# Fitting a minibinder to 3-hydroxyisobutyryl-CoA hydrolase

A surface that mixes oily side chains, charges and exposed backbone is awkward to bind. A partner has to cover the nonpolar patches while replacing the hydrogen bonds that polar groups once made with water. This site on 3-hydroxyisobutyryl-CoA hydrolase from Alphaproteobacteria posed that problem for a 92-residue minibinder. All structures and outcomes here were computed rather than measured, and the predictions may be mistaken.

Target sequence: MQQDHISFSTHGRAGLVLLDRPRALNALSAEMAAALRDQLDLWAADSAIGHVVMAGSEPRAFCAGGDVRDLHAIAENGEFARMKTHFKAEYRSHLAVYEFPKPIISLADGITMGGGAGLMQCSTHAIVSDTTRFAMPESAIGLFPDAGASVFLGRCQRPVALFLGLTGHIIGGADCLMLGLANAMVPADSMTALRQALLDCDSADIDSVIDSFRADPGAAPLQAQRATIDHIFGDHVFTGQGIAAMRDRAGDLARLKGNSLAEAIHTALSTRCPMSMHVFARLVEMGPGIADIPAALALDYHLAIRMTERPDFREGVRAVLIEKSNDAVWQPSRLEDVTDSMIDAVFDPAGLPDL

Starting binder: ERRRGRRLSRALLMQAMEWAIIFAAMNGDDDDDPDEVVDSLLNRVRLAASDDDDDDFDDERYREMFREAYEWWMENGTFGDEDEFWDRFFRR

The predicted pose of the binder on its target:
Amino acid sequence: MQQDHISFSTHGRAGLVLLDRPRALNALSAEMAAALRDQLDLWAADSAIGHVVMAGSEPRAFCAGGDVRDLHAIAENGEFARMKTHFKAEYRSHLAVYEFPKPIISLADGITMGGGAGLMQCSTHAIVSDTTRFAMPESAIGLFPDAGASVFLGRCQRPVALFLGLTGHIIGGADCLMLGLANAMVPADSMTALRQALLDCDSADIDSVIDSFRADPGAAPLQAQRATIDHIFGDHVFTGQGIAAMRDRAGDLARLKGNSLAEAIHTALSTRCPMSMHVFARLVEMGPGIADIPAALALDYHLAIRMTERPDFREGVRAVLIEKSNDAVWQPSRLEDVTDSMIDAVFDPAGLPDL
Amino acid sequence: ERRRGRRLSRALLMQAMEWAIIFAAMNGDDDDDPDEVVDSLLNRVRLAASDDDDDDFDDERYREMFREAYEWWMENGTFGDEDEFWDRFFRR
Repeated sequence: MQQDHISFSTHGRAGLVLLDRPRALNALSAEMAAALRDQLDLWAADSAIGHVVMAGSEPRAFCAGGDVRDLHAIAENGEFARMKTHFKAEYRSHLAVYEFPKPIISLADGITMGGGAGLMQCSTHAIVSDTTRFAMPESAIGLFPDAGASVFLGRCQRPVALFLGLTGHIIGGADCLMLGLANAMVPADSMTALRQALLDCDSADIDSVIDSFRADPGAAPLQAQRATIDHIFGDHVFTGQGIAAMRDRAGDLARLKGNSLAEAIHTALSTRCPMSMHVFARLVEMGPGIADIPAALALDYHLAIRMTERPDFREGVRAVLIEKSNDAVWQPSRLEDVTDSMIDAVFDPAGLPDL
Repeated sequence: ERRRGRRLSRALLMQAMEWAIIFAAMNGDDDDDPDEVVDSLLNRVRLAASDDDDDDFDDERYREMFREAYEWWMENGTFGDEDEFWDRFFRR
């Protein structure tokens, strides 16, 4: 059960999972993911454990996502078997959190992104603070919002789901609460005290403990931005050029004085991976038909294999993570050039292993 | 980008800086070189400002500002809002 970047301890009836890779914003390696799954299996069978608390070791991050250094090594070396192992370990850890037969409370203060948002969203209780920074940024590197995002962002209204998944926009705790991505908001400077109170309580008292720390979230900034988001992403007529039309509407609004969100959206839709955006838009369209998180993760595994085999993943990892040049050249390079057959090929499960 | 005369807005620069730091940190269990992050940001700002009326882009001023912003973010995990970011790092 030894793992240098994740620790497990027991406190009365509570298990504590501590993500402890703070210099990497608690990015989740395959080894950390496997250790988490193995420990949750032990605690599921342990009658002494009634609930689990999951937190980052430092306030700066809960979990920034999957371990991109592993993805870089896999992409550069062409280690296809290692790539499958990496995503399987990560998604099985999400599944283990989701299927855990006792409460799991994620204390998602600080950076909570990608696969880290997946851990949070698979928990029975997701607690945020005024320092929470939640995002699904995978379109920047030739992947797609995975880790169950088709379901948990799919619960949002469609324009919001497209906004968050296509642009990778960072939202805070008040927005998470408003969007149903969190159960409660507590002050960031109370998170350590909340963690200790959850470790010290009986499992029957979890909700009353959370309520005793609950704070008024105040205004949710995204609420003031809904008119812009709904205009850009709210068109029900999704023709074959739908995302390019969203980009163009954002560009038109960006020319209006004072609309900095439209400018940010236009930039994201003009610079992020076109295939990634089309794949996620297809996932949002499919969302009502995806039964649950386990079904989403099974689909994500197939899509992750297909997307990482494409040249865009290697290019995105090179440009964003390795060279930091941000000069990725995507294939296709324009949103308009992504065809239905290209998207269909990514969704084709033929010959792929099951999660 | 081929947009002539287009400058990065204050919001876009702050966003670009934050993402550069987040992605760099995710890469590093080891001591990441903050100069790589700062150099990347300087290049992006220089390219965006190439047709600005300030053709003499002050690399050293922006490098100092970006390094201070990087170190602040690594300690605090956020820049705050846009006004706090600009007041703290660019009003000297």

The binder's first helix made most of the contacts, with help from the other two. Each variant was built on the best design so far and compared with it.

## A24F and R44V

Binder A24, in helix 1, grazed target K324, while R44, in helix 2, rested against target N326. With phenylalanine and valine in their places, the variant ranked about the same and was set aside. F24 packed against K324, but V44 hardly reached N326, so a gain may have offset a loss.

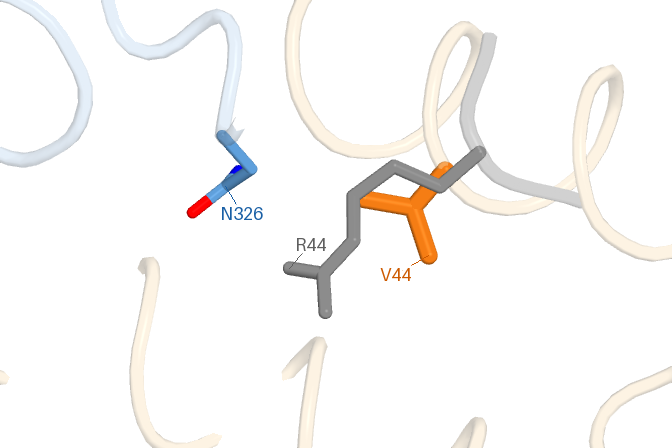
R44V beside target N326, with the old side chain gray, the new one orange and the target blue. The close-ups each come from a single predicted structure, whose polar contacts are dashed; some don't hold up in repeat predictions, and the text doesn't count them.

## A11L and M26A

In helix 1, A11, which only brushed target S260, became leucine, and M26, lying against target A64, G65 and V68, became alanine. The variant ranked higher, and both changes were kept.

L11 reached target S260, L261 and A264, while A26 just skimmed target A24 and V68. The leucine probably buried more nonpolar surface, though removing methionine could also have eased crowding.

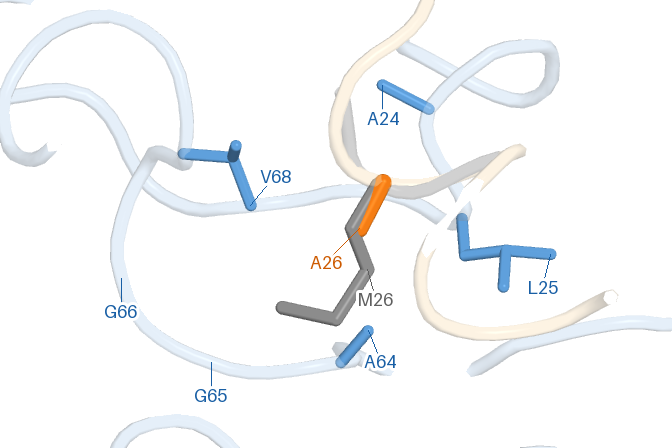
M26A near target A64, G65, G66 and V68.

## I22L and N43S

Binder I22, in helix 1, sat against target I111 and M113. N43, in helix 2, touched target S325 and hydrogen-bonded to its backbone. Substituting leucine and serine gave a design that ranked lower.

L22 kept the same partners, and S43 bonded to target N326 instead. The contacts offered no clear explanation, although leucine's different branching or the lost backbone bond may have mattered.

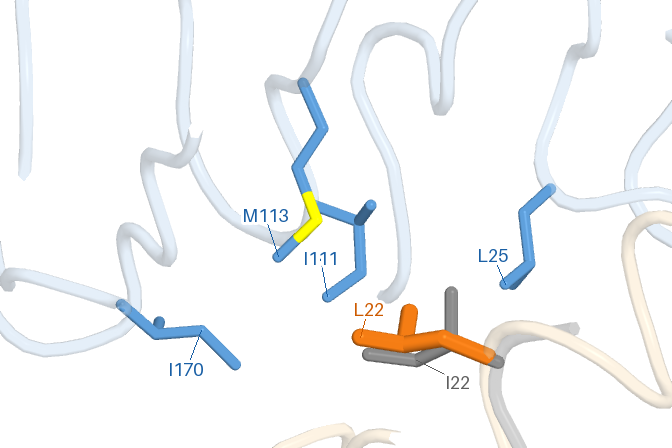
I22L among target L25, I111, M113 and I170.

## I22V and A25T

Here I22, next to target I111 and M113, was shortened to valine, and A25, one turn along and touching target L25, became threonine. This pair ranked higher and was carried forward.

V22 retained both partners and added L25, which T25 also touched. Elsewhere, binder Q15 gained contact with target H169 and a hydrogen bond to the backbone of target I170, suggesting that the helix had settled into a better position.

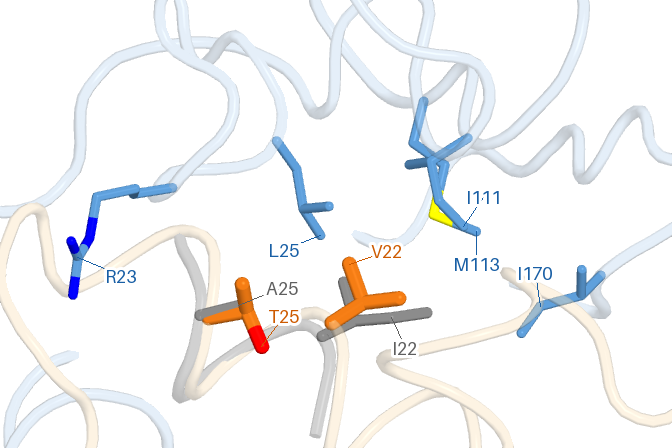
I22V and A25T with target R23, L25, I111, M113 and I170.

## S9P and E18Q

The binder's loop residue S9 touched target S260 and hydrogen-bonded to target E263 through both backbone and side chain. E18, in helix 1, formed a salt bridge with target R133 and leaned on I170. The variant carrying proline and glutamine ranked lower.

P9 still touched both neighbors, but proline has neither a backbone NH nor a hydroxyl to donate a hydrogen bond. Q18 bonded to R133 without a complementary charge. Either loss could explain the drop.

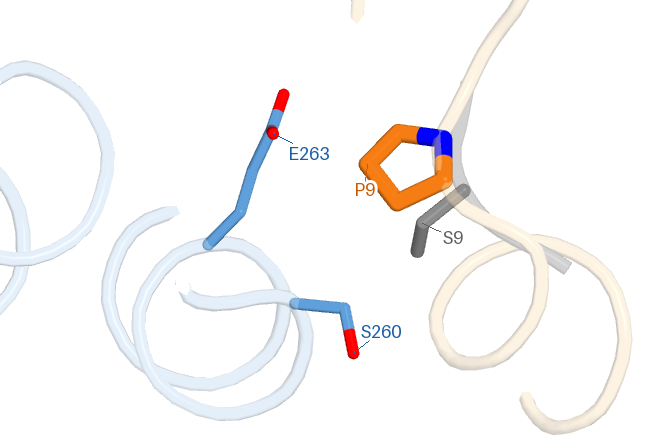
S9P beside target S260 and E263.

## G5R and S40E

G5, in a binder loop with no lasting target contact, became arginine. S40, in helix 2 against target K324, became glutamate. Together they ranked lower.

R5 found no steady partner, while E40 touched and hydrogen-bonded to target N326 in place of the K324 contact. Glutamate may have been too long for this spot, or the loop may have missed glycine's flexibility.

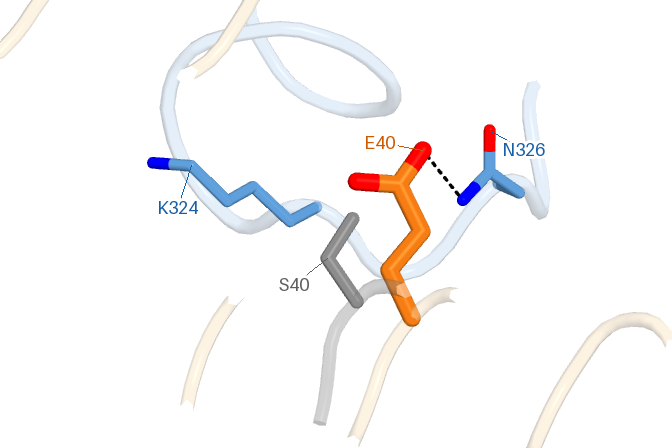
S40E with target K324 and N326.

## F23V and D29T

The ring of F23, in helix 1, lay against target P137, V320 and L321, and loop residue D29 barely reached target R69. Changing them to valine and threonine left the ranking essentially unchanged, so neither was kept.

V23 held only V320, while T29 settled against R69. Either the ring was dispensable or the closer loop contact compensated.

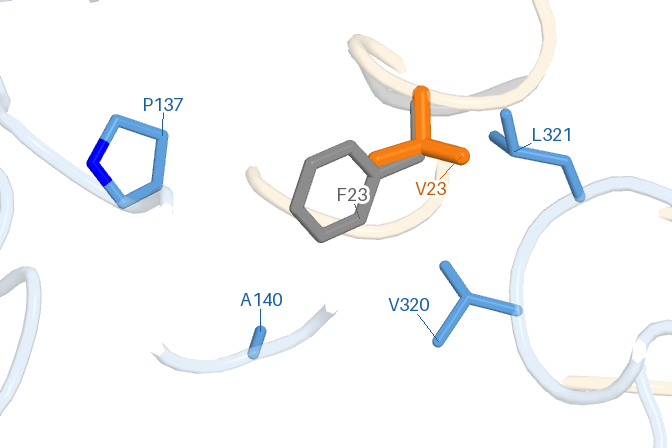
F23V among target P137, A140, V320 and L321.

## Q15N and F23W

In helix 1, Q15 touched target H169 and I170 and bonded to the latter's backbone. It was shortened to asparagine, while F23, against target P137, V320 and L321, grew to tryptophan. This variant ranked far lower.

No reliable binding pose emerged, so new contacts could not be assigned. Asparagine may have fallen short of the backbone, or tryptophan may have overfilled its space.

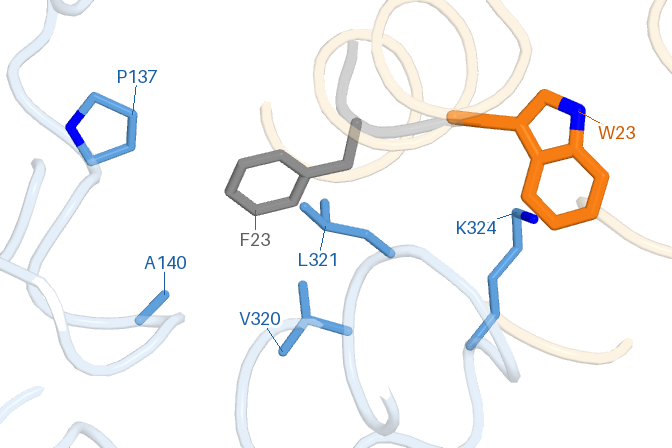
F23W, laid onto the earlier design's pose, near target P137, A140, V320, L321 and K324.

## A24Q and R44Q

Binder A24 still only grazed target K324. R44 now hydrogen-bonded to target N326 but sat near another positive charge, target R272. With glutamine at both positions, the variant ranked higher and became the best design so far.

Q24 packed against K324 and bonded to the backbone of target V320, which the phenylalanine side chain tried earlier could not do. Q44 stayed against N326 without arginine's charge. Both the added bond and the reduced repulsion plausibly helped.

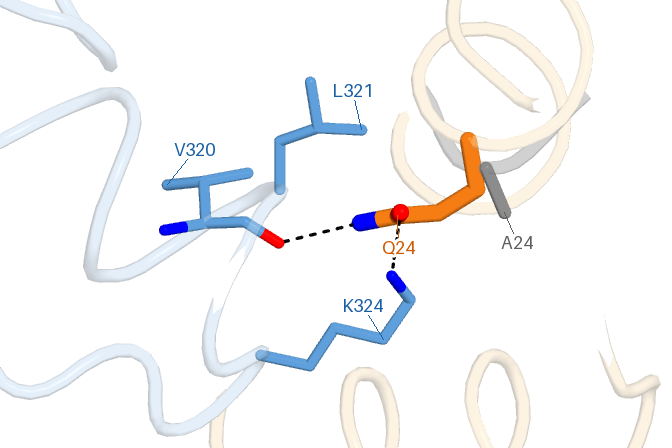
A24Q beside target V320, L321 and K324.

## E36A and T78E

E36, in helix 2, rested on target K324, whereas binder loop residue T78 had no steady partner. Alanine and glutamate in these places ranked level with the best design so far and were not adopted. A36 scarcely touched K324 and E78 remained unengaged, suggesting that the E36 contact contributed little.

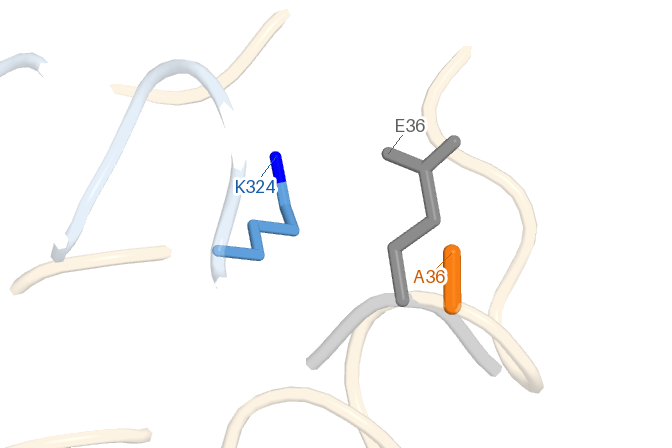
E36A next to target K324.

## L47K and W73F

L47, in helix 2, lightly touched target N326, and W73, in helix 3, spanned target L25, R60 and I111. Their replacement by lysine and phenylalanine ranked lower.

K47 only brushed target N326 and D327, and F73 kept just a glancing contact with I111. Binder D30 also lost its salt bridge to target R23. The smaller ring probably covered the patch less well, though lysine may have shared the blame.

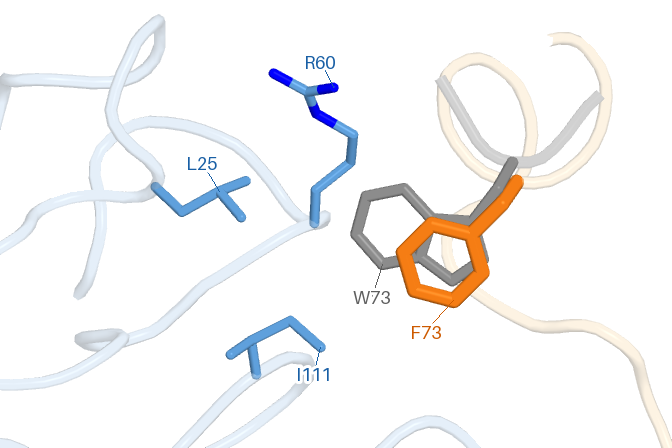
W73F with target L25, R60 and I111.

## W19E and W73F

Binder W19, in helix 1, covered target P137, A140 and V320. It became glutamate, while W73, against target L25, R60 and I111, became phenylalanine. The result ranked lower.

E19 kept P137 and formed a salt bridge with target R272, and F73 held only I111. The new charge pair apparently could not repay the nonpolar coverage given up by two tryptophans.

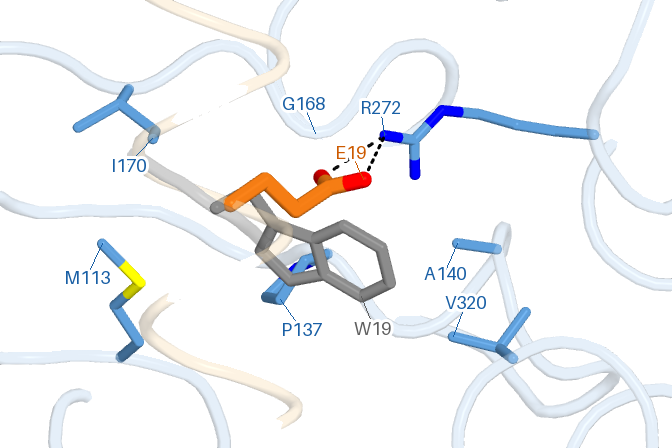
W19E near target P137, A140, R272 and V320.

## N27A and W73F

N27, in helix 1, touched target V68 and L321, bonded to the backbone of V68, and used its own backbone to bond to target R69. Alanine here was paired with phenylalanine in place of W73, the neighbor of target L25, R60 and I111. The combination ranked lower.

A27 preserved the packing but neither hydrogen bond, and F73 lost I111. Every variant containing W73F had ranked lower, which pointed to a preference for tryptophan, although that change was never tested alone.

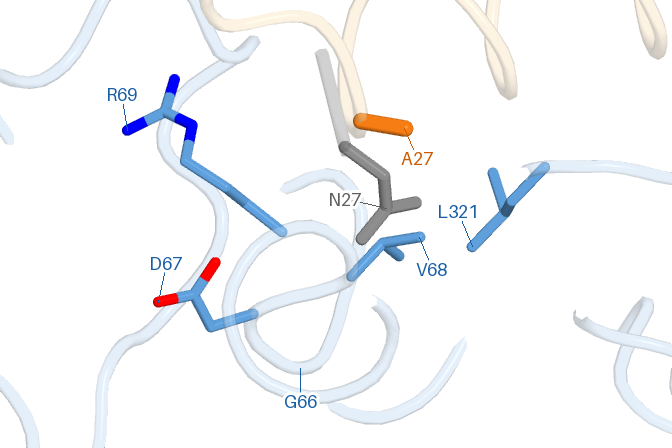
N27A among target G66, D67, V68, R69 and L321.

## R4K and E18L

Binder loop residue R4, with no stable target contact, became lysine. E18, which touched target R133 and I170 and paired with the arginine's charge, became leucine. The design ranked far lower.

K4 remained unengaged, and L18 kept only I170. Since R4K was a conservative change, the lost salt bridge was the likelier cause. That fit the milder drop seen with E18Q, which could still hydrogen-bond to R133.

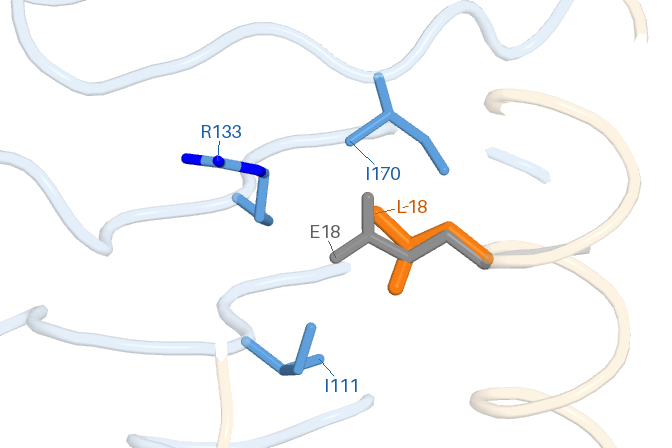
E18L beside target I111, R133 and I170.

## F23I and D30Q

By now binder F23 contacted target V68, I141, V320 and L321, and loop residue D30 formed a salt bridge with target R23. The ranking hardly moved with isoleucine and glutamine, and the earlier design stayed.

I23 retained V320 and L321. Q30 barely met R23, but binder D31 took over the salt bridge, perhaps cushioning the change. As with valine, a smaller nonpolar residue seemed tolerable at position 23.

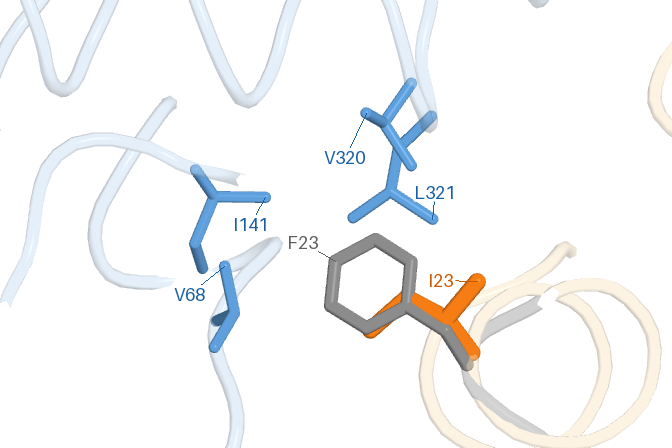
F23I among target V68, I141, V320 and L321.

## N27D and S40A

Binder N27, hydrogen-bonded to target V68 and R69 and touching L321, became aspartate. S40, which touched target K324 and bonded to N326, became alanine. This variant ranked lower.

D27 merely rested on V68, and A40 kept only its backbone bond to N326. Both changes removed a side-chain hydrogen-bond donor, a likely cost that could not be divided between them.

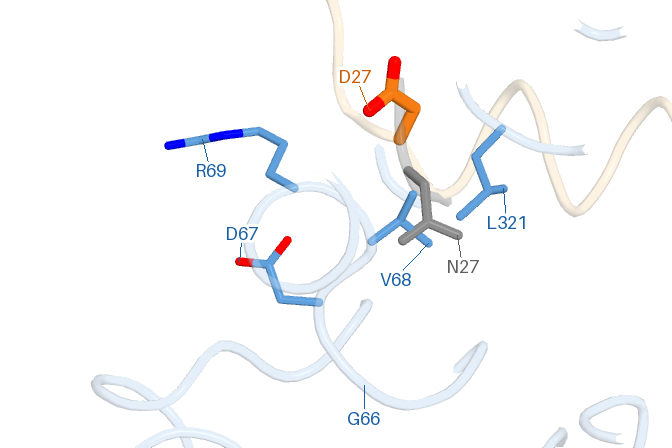
N27D with target G66, D67, V68, R69 and L321.

## What this target wants from a binder

The best design overall carried A11L, I22V, A24Q, A25T, M26A and R44Q. It ranked far higher than the start, with a confidently predicted interface.

Final binder: ERRRGRRLSRLLLMQAMEWAIVFQTANGDDDDDPDEVVDSLLNQVRLAASDDDDDDFDDERYREMFREAYEWWMENGTFGDEDEFWDRFFRR

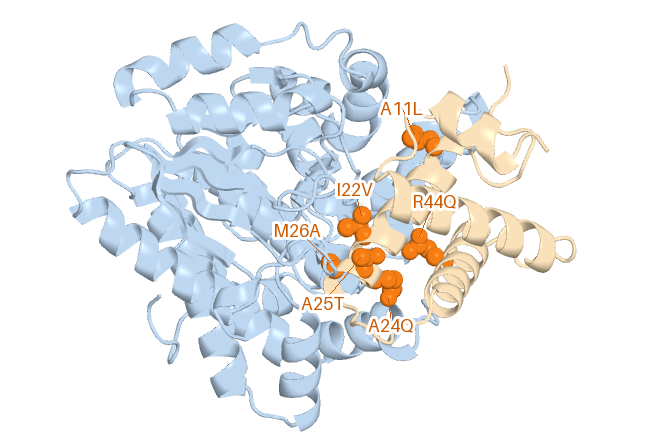
The final complex, with the target pale blue, the binder pale orange and side chains that differ from the start as orange spheres.

Because changes came in pairs, preferences at single positions remain inferences. The predictions favored a nonpolar face on helix 1, with binder L11 against target L261, W19 over target P137, and V22 and T25 against target L25. Binder W73 added broad aromatic cover from helix 3. Position 23 accepted phenylalanine, isoleucine or valine beside target V320, and alanine sufficed at 26.

Around that face, they favored well-matched polar groups, especially the acidic binder E18 opposite target R133. Binder S9 and S40 offered small hydroxyls to target E263 and N326. The amides of binder Q15, Q24, N27 and N43 bonded to target backbone, and neutral Q44 avoided a like charge near target R272.

The predictions argued against neutralizing binder position 18, shrinking the tryptophans at 19 and 73, or removing the donors at 9, 27 and 40. They also disfavored leucine at 22 paired with serine at 43 and, more strongly, a shorter amide at 15 paired with tryptophan at 23.